The starting design was a 70-residue minibinder with two helices lying against a mostly helical patch of its target, cytosine deaminase.

Target sequence: MAIESHHFDFMLEAIREAEASIAQGGLPIGAVLTRDNKIIARGHNNRVQENNPILHGEMSCLREAGAISFHDTVMYTTLSPCSMCAGALGLFKVKLVVIGESVTFEGSKDILDKFGIPWIDLADERSITMMKNWRSIPANERLWQGDIGN

Starting design: MARKLTKEEILQKLKDTAEYYKEALVKAREYYISKYGEGEGLKKYEIVADFLNGMEEAEVKFWLKQLEEL

Co-folded model of the target and the binder:
């Protein structure tokens, strides 16, 4: 499958959101939402910052976008979406989900498939390295496990 | 559609990377000292700095690979 270079550019923007989260003491999981190859919303995991377990990167990004039509949008997320986020992306019929990596977490590509939402997994080494390095610290590993319901 | 970056554009990305992480380290240090005080804040900052330095290395490697493919 051919992967367009602009996907890596937007993934870098999602990585920037993830890095903003770590600078605030949160989990480094970020997302940007595009329409017509322009970013219309961005966000990061806010579990720690807002004491709110449902504010994953994708959910924070959808909140920033507001109550719009998502049919023409592409969600870029640094990490494969969990079942909650995949359900939201499916419900609102996002056009495409571009995943930075699924090495850390396989996620819910099966839920995206069930909703008929296409996805691309970039296996972006920047995204893989980000989670690997962050998780190497035991306190961060505990935060990560809590964020996926463990 | 996809466009291929020029050598000059990739070199600019490398410069942008260096500037971004320089500023990110400053902002992180200010944040952690402000939130936790100079003692504990600097300890927490050093962990985040190691993380950011690792991300800079990963980003530089990504751009160098793009340059090598020209």
């Amino acid at each position: 499958m051919a992967i367009e270079s602009h996907h890596f550019d937007f993934m870098l923007e999602a990585i920037r959101e993830a890095e903003a989260s770590i600078a605030q003491g949160g989990l480094p999981i970020g997302a940007v939402l595009t329409r017509d190859n322009k970013i219309i919303a961005r966000g990061h995991n806010n579990r720690v910052q807002e004491n709110n377990p449902i504010l994953h990167g994708e959910m924070s990004c959808l909140r920033e976008a507001g109550a719009i039509s998502f049919h023409d949008t592409v969600m870029y997320t640094t990490l494969s979406p969990c079942s909650m986020c995949a359900g939201a992306l499916g419900l609102f019929k996002v056009k495409l989900v571009v995943i930075g990596e699924s090495v850390t977490f396989e996620g819910s590509k099966d839920i995206l498939d069930k909703f008929g939402i296409p996805w691309i997994d970039l296996a972006d080494e920047r995204s893989i390295t980000m989670m690997k390095n962050w998780r190497s610290i035991p306190a961060n590993e505990r935060l990560w496990q809590g964020d996926i319901g463990n | 559609m996809a466009r291929k970056l020029t050598k000059e554009e990739i070199l600019q990305k490398l410069k942008d990377t260096a500037e971004y992480y320089k500023e990110a380290l400053v902002k992180a240090r200010e944040y952690y000292i402000s939130k936790y005080g100079e003692g504990e804040g600097l300890k927490k900052y050093e962990i985040v700095a190691d993380f950011l330095n690792g991300m800079e290395e990963a980003e530089v490697k990504f751009w160098l690979k793009q340059l090598e493919e020209l």

All structures and binding effects here were computed, and experiments might show something different.

From the binder's first helix, Y20 and Y21 met the target's R16 and E19, while Y31 and Y32 reached the target's stretch from I22 to G25. The second helix laid F51, M55, A58 and F62 across target side chains including F8, I22, R126, T129 and M130, and its E59 paired with the target's R16. Each variant was built on and compared with the best design so far, called the working design.

The first variant was Y20Q. The original tyrosine, in the first helix, rested against the target's R16 and hydrogen-bonded to its E19. Adding Y20Q to the binder was predicted to make binding weaker. The variant could not be placed reliably on the target. Glutamine can form hydrogen bonds, but may have been a poor substitute for a broad ring lying along an arginine.

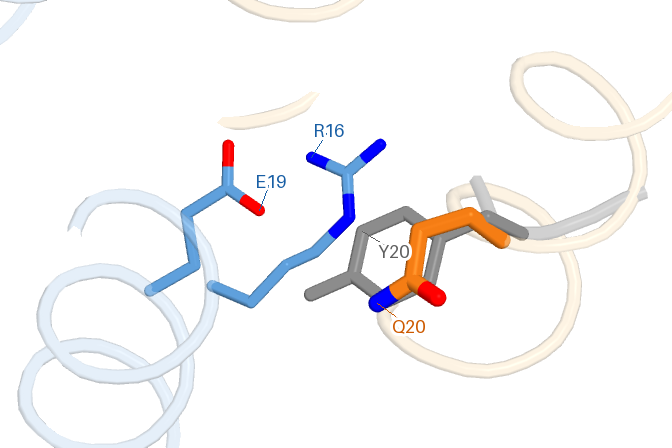
Y20Q beside the target's R16 and E19, with the old side chain in gray, the new one in orange and target residues in blue. These views use one predicted model apiece and draw its polar contacts as dashes; the text goes by what most predictions agree on, which may be fewer bonds.

Y20V replaced the same tyrosine with a small, branched hydrophobic residue. Once it was in the sequence, predicted affinity was lower. Again no dependable binding arrangement emerged, suggesting that hydrophobic character alone could not replace the ring and its hydroxyl.

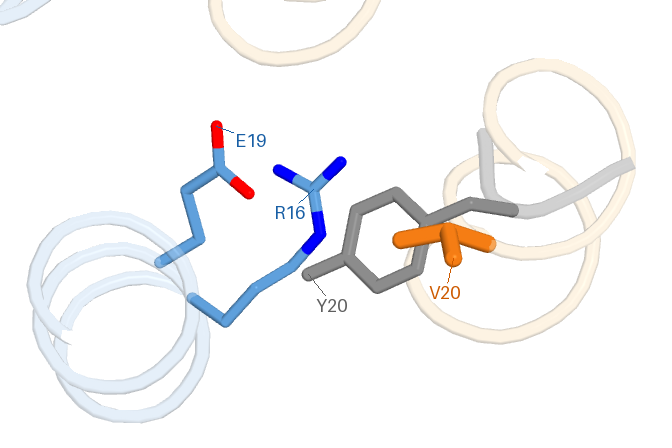
Y20V with the target's R16 and E19.

R3E+F51Y changed a loop residue that made a backbone hydrogen bond to the target's S5, and a second-helix ring that sat against the target's I22, M130 and W134. In the model, the pair rendered the binder less sticky toward the target. Its placement was uncertain, and the loss could not be assigned to either change.

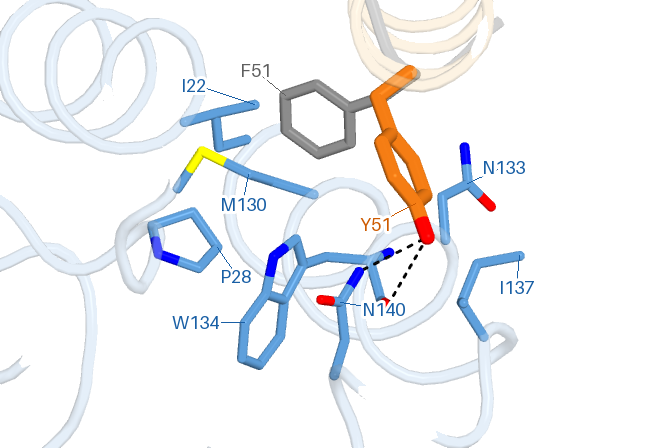
F51Y among target residues including I22, M130 and W134.

E59D shortened the second-helix glutamate that formed a salt bridge with the target's R16. Scoring it suggested poorer predicted binding. The aspartate paired with the target's R126 instead, so having enough reach for R16 probably mattered as well as the charge.

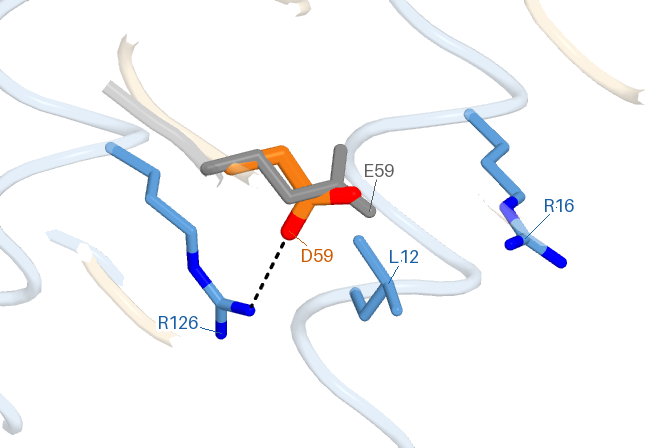
E59D with the target's L12, R16 and R126.

I47E put a charge on a second-helix position that only grazed the target's I137. With this change made, binding was expected to be comparable, and the working design stayed as it was. The glutamate also just brushed I137, as might suit a tolerant spot on the rim.

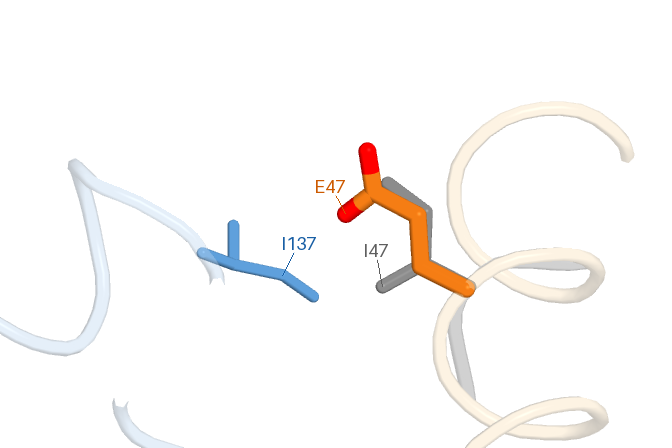
I47E near the target's I137.

A2E+F62H altered a loop alanine touching the target's E4 and a second-helix phenylalanine lying against the target's F8 and R126. Adding both was predicted to weaken binding. The binder's E2 held no lasting contact, while H62 kept both neighbours. Repulsion from the target's E4 or a more polar ring beside its F8 could have been responsible.

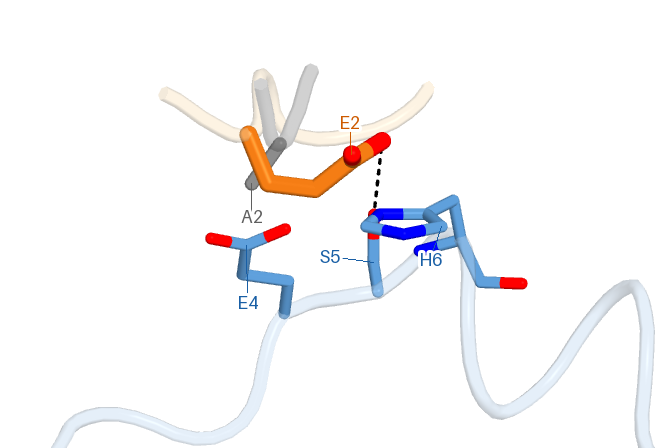
A2E with the target's E4, S5 and H6.

F51S put a small polar residue in place of the ring that met the target's I22, M130 and W134. With serine in the sequence, computed affinity was far lower. No convincing bound position was found, plausibly because serine left this hydrophobic patch uncovered.

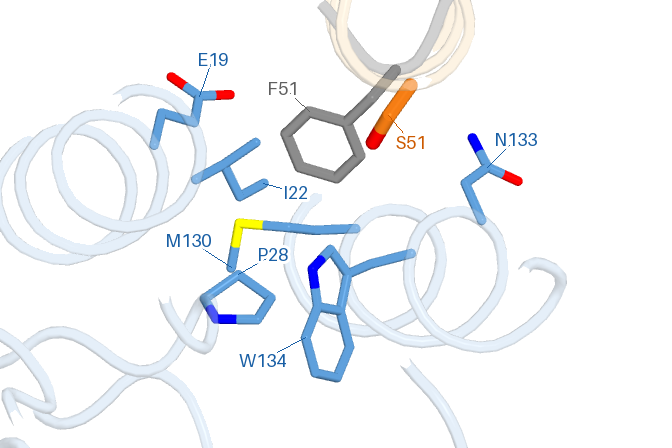
F51S among target residues including I22, M130 and W134.

Y45F removed the hydroxyl from a second-helix tyrosine with no consistent target contact. It left the modelled binder about as sticky as before and was not kept. The phenylalanine stayed clear of the target too, so the hydroxyl apparently had little to do with the interface.

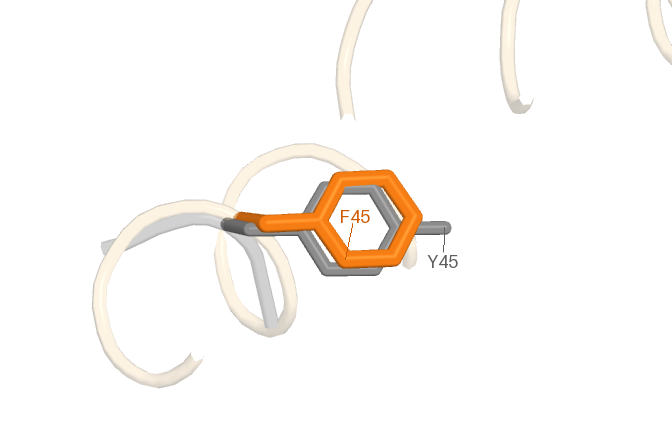
Y45F, with no target residue close enough to draw.

F51V tried valine at the position facing the target's I22, M130 and W134. The calculation suggested essentially unchanged binding, and F51 stayed. Valine held on to I22 and W134 but lost M130, while the binder's A28 gained contact with the target's A23. Set beside the serine result, this implied that hydrophobic character mattered more here than a ring.

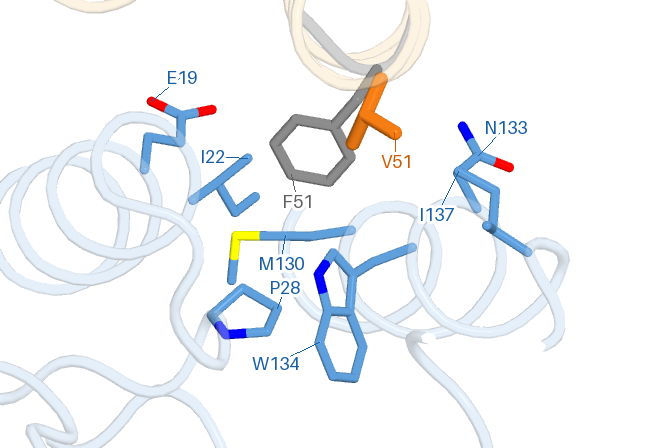
F51V with nearby target residues including I22, M130 and W134.

V48Y enlarged a second-helix residue that scarcely reached the target's I22. With this change, predicted binding was far better, and the variant became the working design. The tyrosine lay against the target's I22 and A23 and hydrogen-bonded to the backbone of its E19. The binder's F51 also traded contact with the target's W134 for E19. The larger side chain probably covered surface that valine had been too short to use.

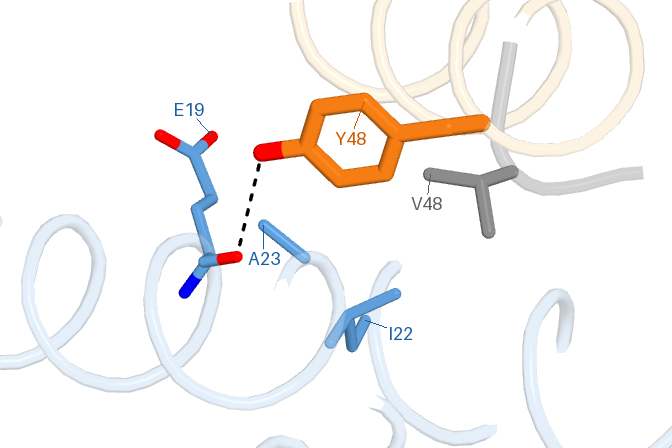
V48Y with the target's E19, I22 and A23.

W63Y changed a second-helix tryptophan that lightly touched the target's D9 and R126. Adding it was predicted to make binding tighter, so it joined V48Y in the working design. The tyrosine only skimmed the target's L12 and R126, while the binder's Y21 gained packing against the target's R16. A smaller ring may have let the helices settle, though its own contacts did not explain the gain.

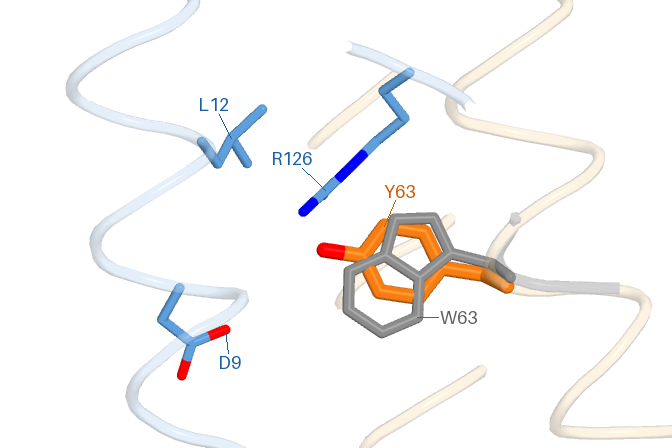
W63Y with the target's D9, L12 and R126.

Y20E+Y63N replaced two tyrosines, one engaging the target's R16 and E19 and the other skimming its L12 and R126. Once both changes were in, predicted affinity was much lower. E20 formed a salt bridge with the target's R16, N63 had no stable contact, and the binder's L5 met the target's S5. Losing either ring could have contributed.

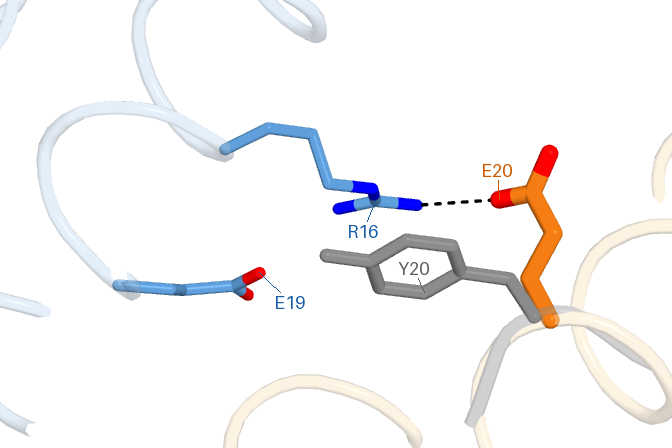
Y20E with the target's R16 and E19.

Y20D put a shorter acid in place of the tyrosine beside the target's R16 and E19, this time as a lone change. It rendered the modelled binder less sticky. Aspartate also made a salt bridge with R16, which apparently did not repay the lost ring packing and hydrogen bond. The negative charge on the target's E19 may have worked against it too.

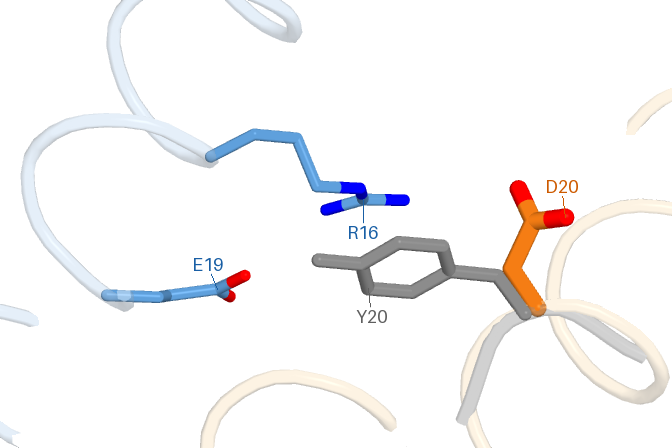
Y20D with the target's R16 and E19.

Y48N+F62I removed two rings from the second helix, one contacting the target's E19, I22 and A23, the other its F8 and R126. Scoring the pair pointed to far poorer predicted binding. There was no trustworthy arrangement from which to read contacts. Lost packing at either site, or both, was a plausible cause.

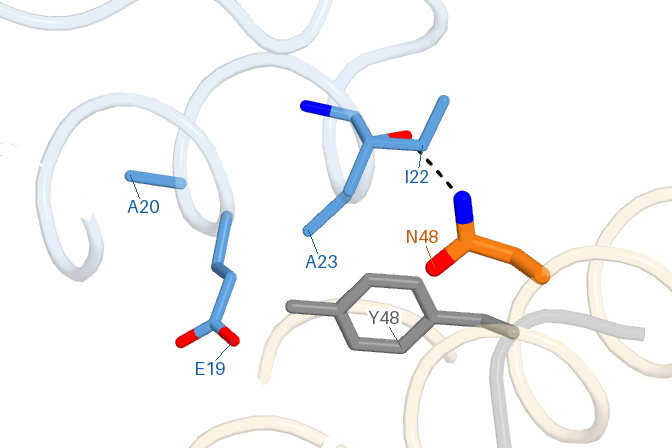
Y48N with the target's E19, A20, I22 and A23.

Y48K exchanged the tyrosine over the target's E19, I22 and A23 for a flexible, charged chain. With that change made, binding was expected to be far poorer. Lysine retained only I22, and the binder's Y21, Y32 and F51 each lost an interaction. The ring therefore seemed to help seat other parts of the interface as well.

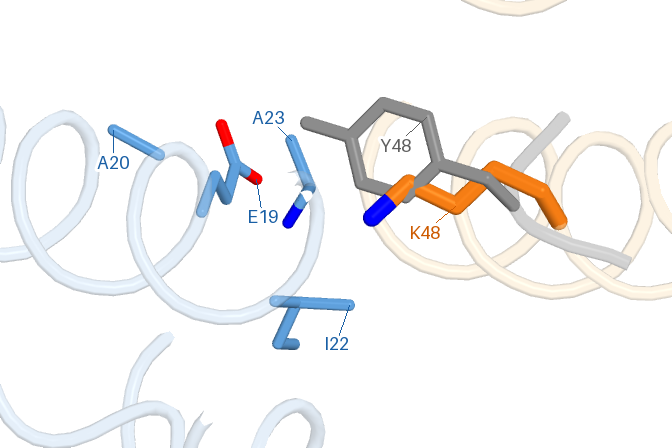
Y48K with the target's E19, A20, I22 and A23.

F62Y added a hydroxyl to the ring lying against the target's F8 and R126. This addition was predicted to make binding much weaker. Tyrosine kept both partners, and the binder's M55 gained contact with the target's R126, so the contacts offered no explanation. The site may have had little room or tolerance for a polar group.

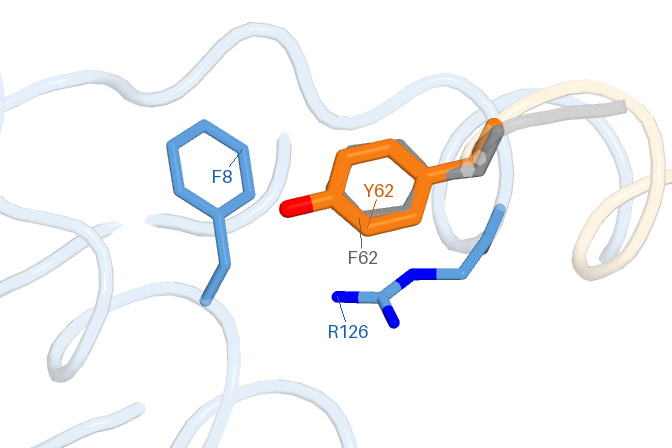
F62Y with the target's F8 and R126.

Y32F+I47E changed a first-helix tyrosine, by now hydrogen-bonded to the backbone of the target's A23, and the isoleucine grazing the target's I137. Once both were in the sequence, computed affinity was higher, and both entered the working design. F32 rested against A23, E47 made no lasting contact, and the binder's L5 touched the target's S5. Since I47E alone had made little difference, nonpolar packing by F32 was the likelier source of the gain, although that test had used an earlier working design.

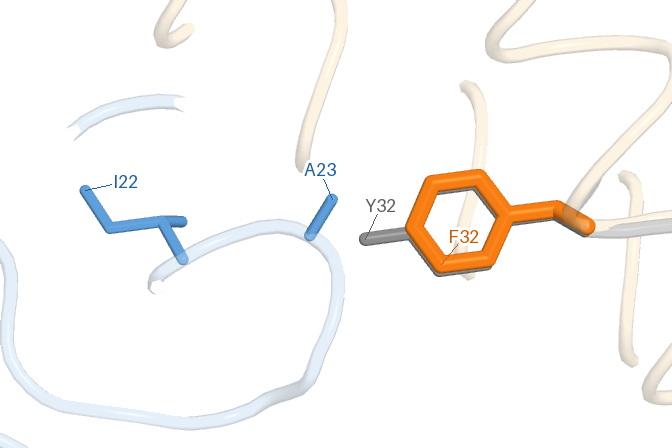
Y32F with the target's I22 and A23.

M55V shortened the second-helix methionine that lay against the target's M130. In the model, it rendered the binder far less sticky. Valine still touched M130, the binder's F51 and A58 picked up the target's P28 and R126 respectively, and its L5 lost the target's S5. These shifts did not clearly explain the drop. Methionine's length and flexibility may have fitted better, and valine is also less suited to helices.

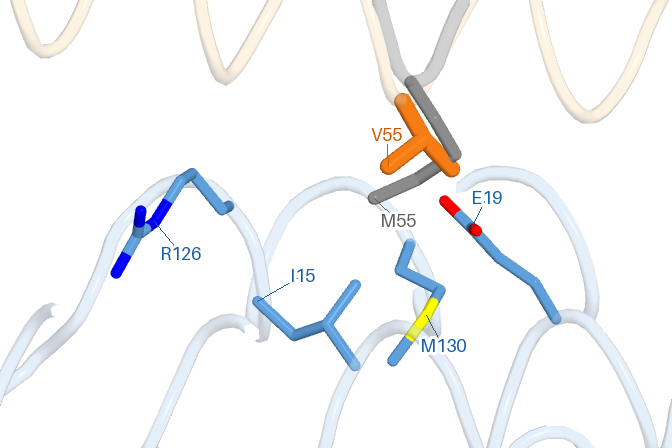
M55V with the target's I15, E19, R126 and M130.

Y48F took the hydroxyl off the tyrosine that covered the target's I22 and A23 and bonded to the backbone of its E19. The calculation suggested about the same binding, so Y48 stayed. Phenylalanine kept the packing without the hydrogen bond, and the binder's L5 lost contact with the target's S5. The ring thus appeared to supply most of the benefit at this position.

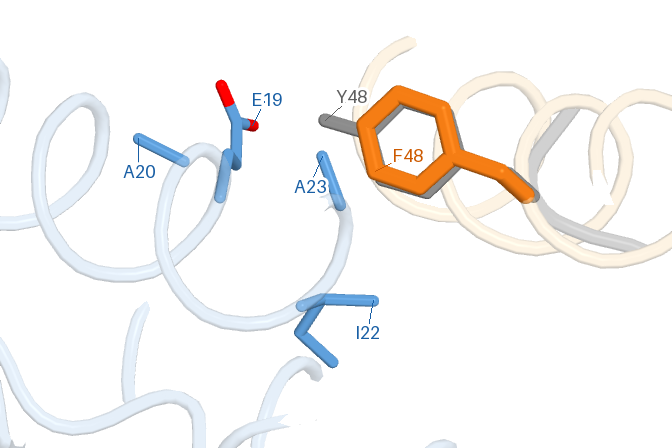
Y48F with the target's E19, A20, I22 and A23.

The best design overall carried Y32F+I47E+V48Y+W63Y. It was predicted to bind far better than the start, and its interface was modelled with confidence.

Final design: MARKLTKEEILQKLKDTAEYYKEALVKAREYFISKYGEGEGLKKYEEYADFLNGMEEAEVKFYLKQLEEL

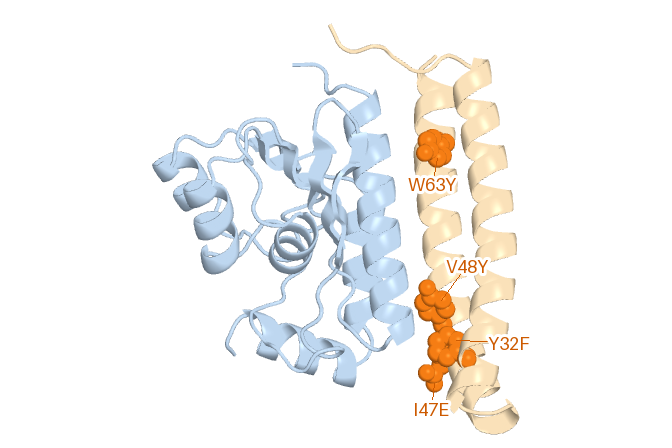
The whole final complex, with the target in pale blue, the binder in pale orange and side chains that differ from the start as orange spheres.

Against this target, the predictions favored a largely hydrophobic face on the binder's second helix. That meant an aromatic ring at 48 over the target's I22 and A23, a nonpolar residue such as phenylalanine or valine at 51, methionine at 55 against the target's M130, and phenylalanine at 62 against its F8 and R126. Around the target's charged R16 and E19, they favored tyrosine at binder position 20 and the full reach of glutamate at 59, alongside Y21, which was never varied. At the edges, tyrosine was preferred to tryptophan at 63 and phenylalanine probably to tyrosine at 32, while 45 and 47 tolerated the changes tried.

The predictions argued against serine at 51, lysine at 48, valine at 55, aspartate at 59 and an added hydroxyl at 62. They also disfavored every tested replacement for the binder's Y20, even one that offered the target's R16 a salt bridge.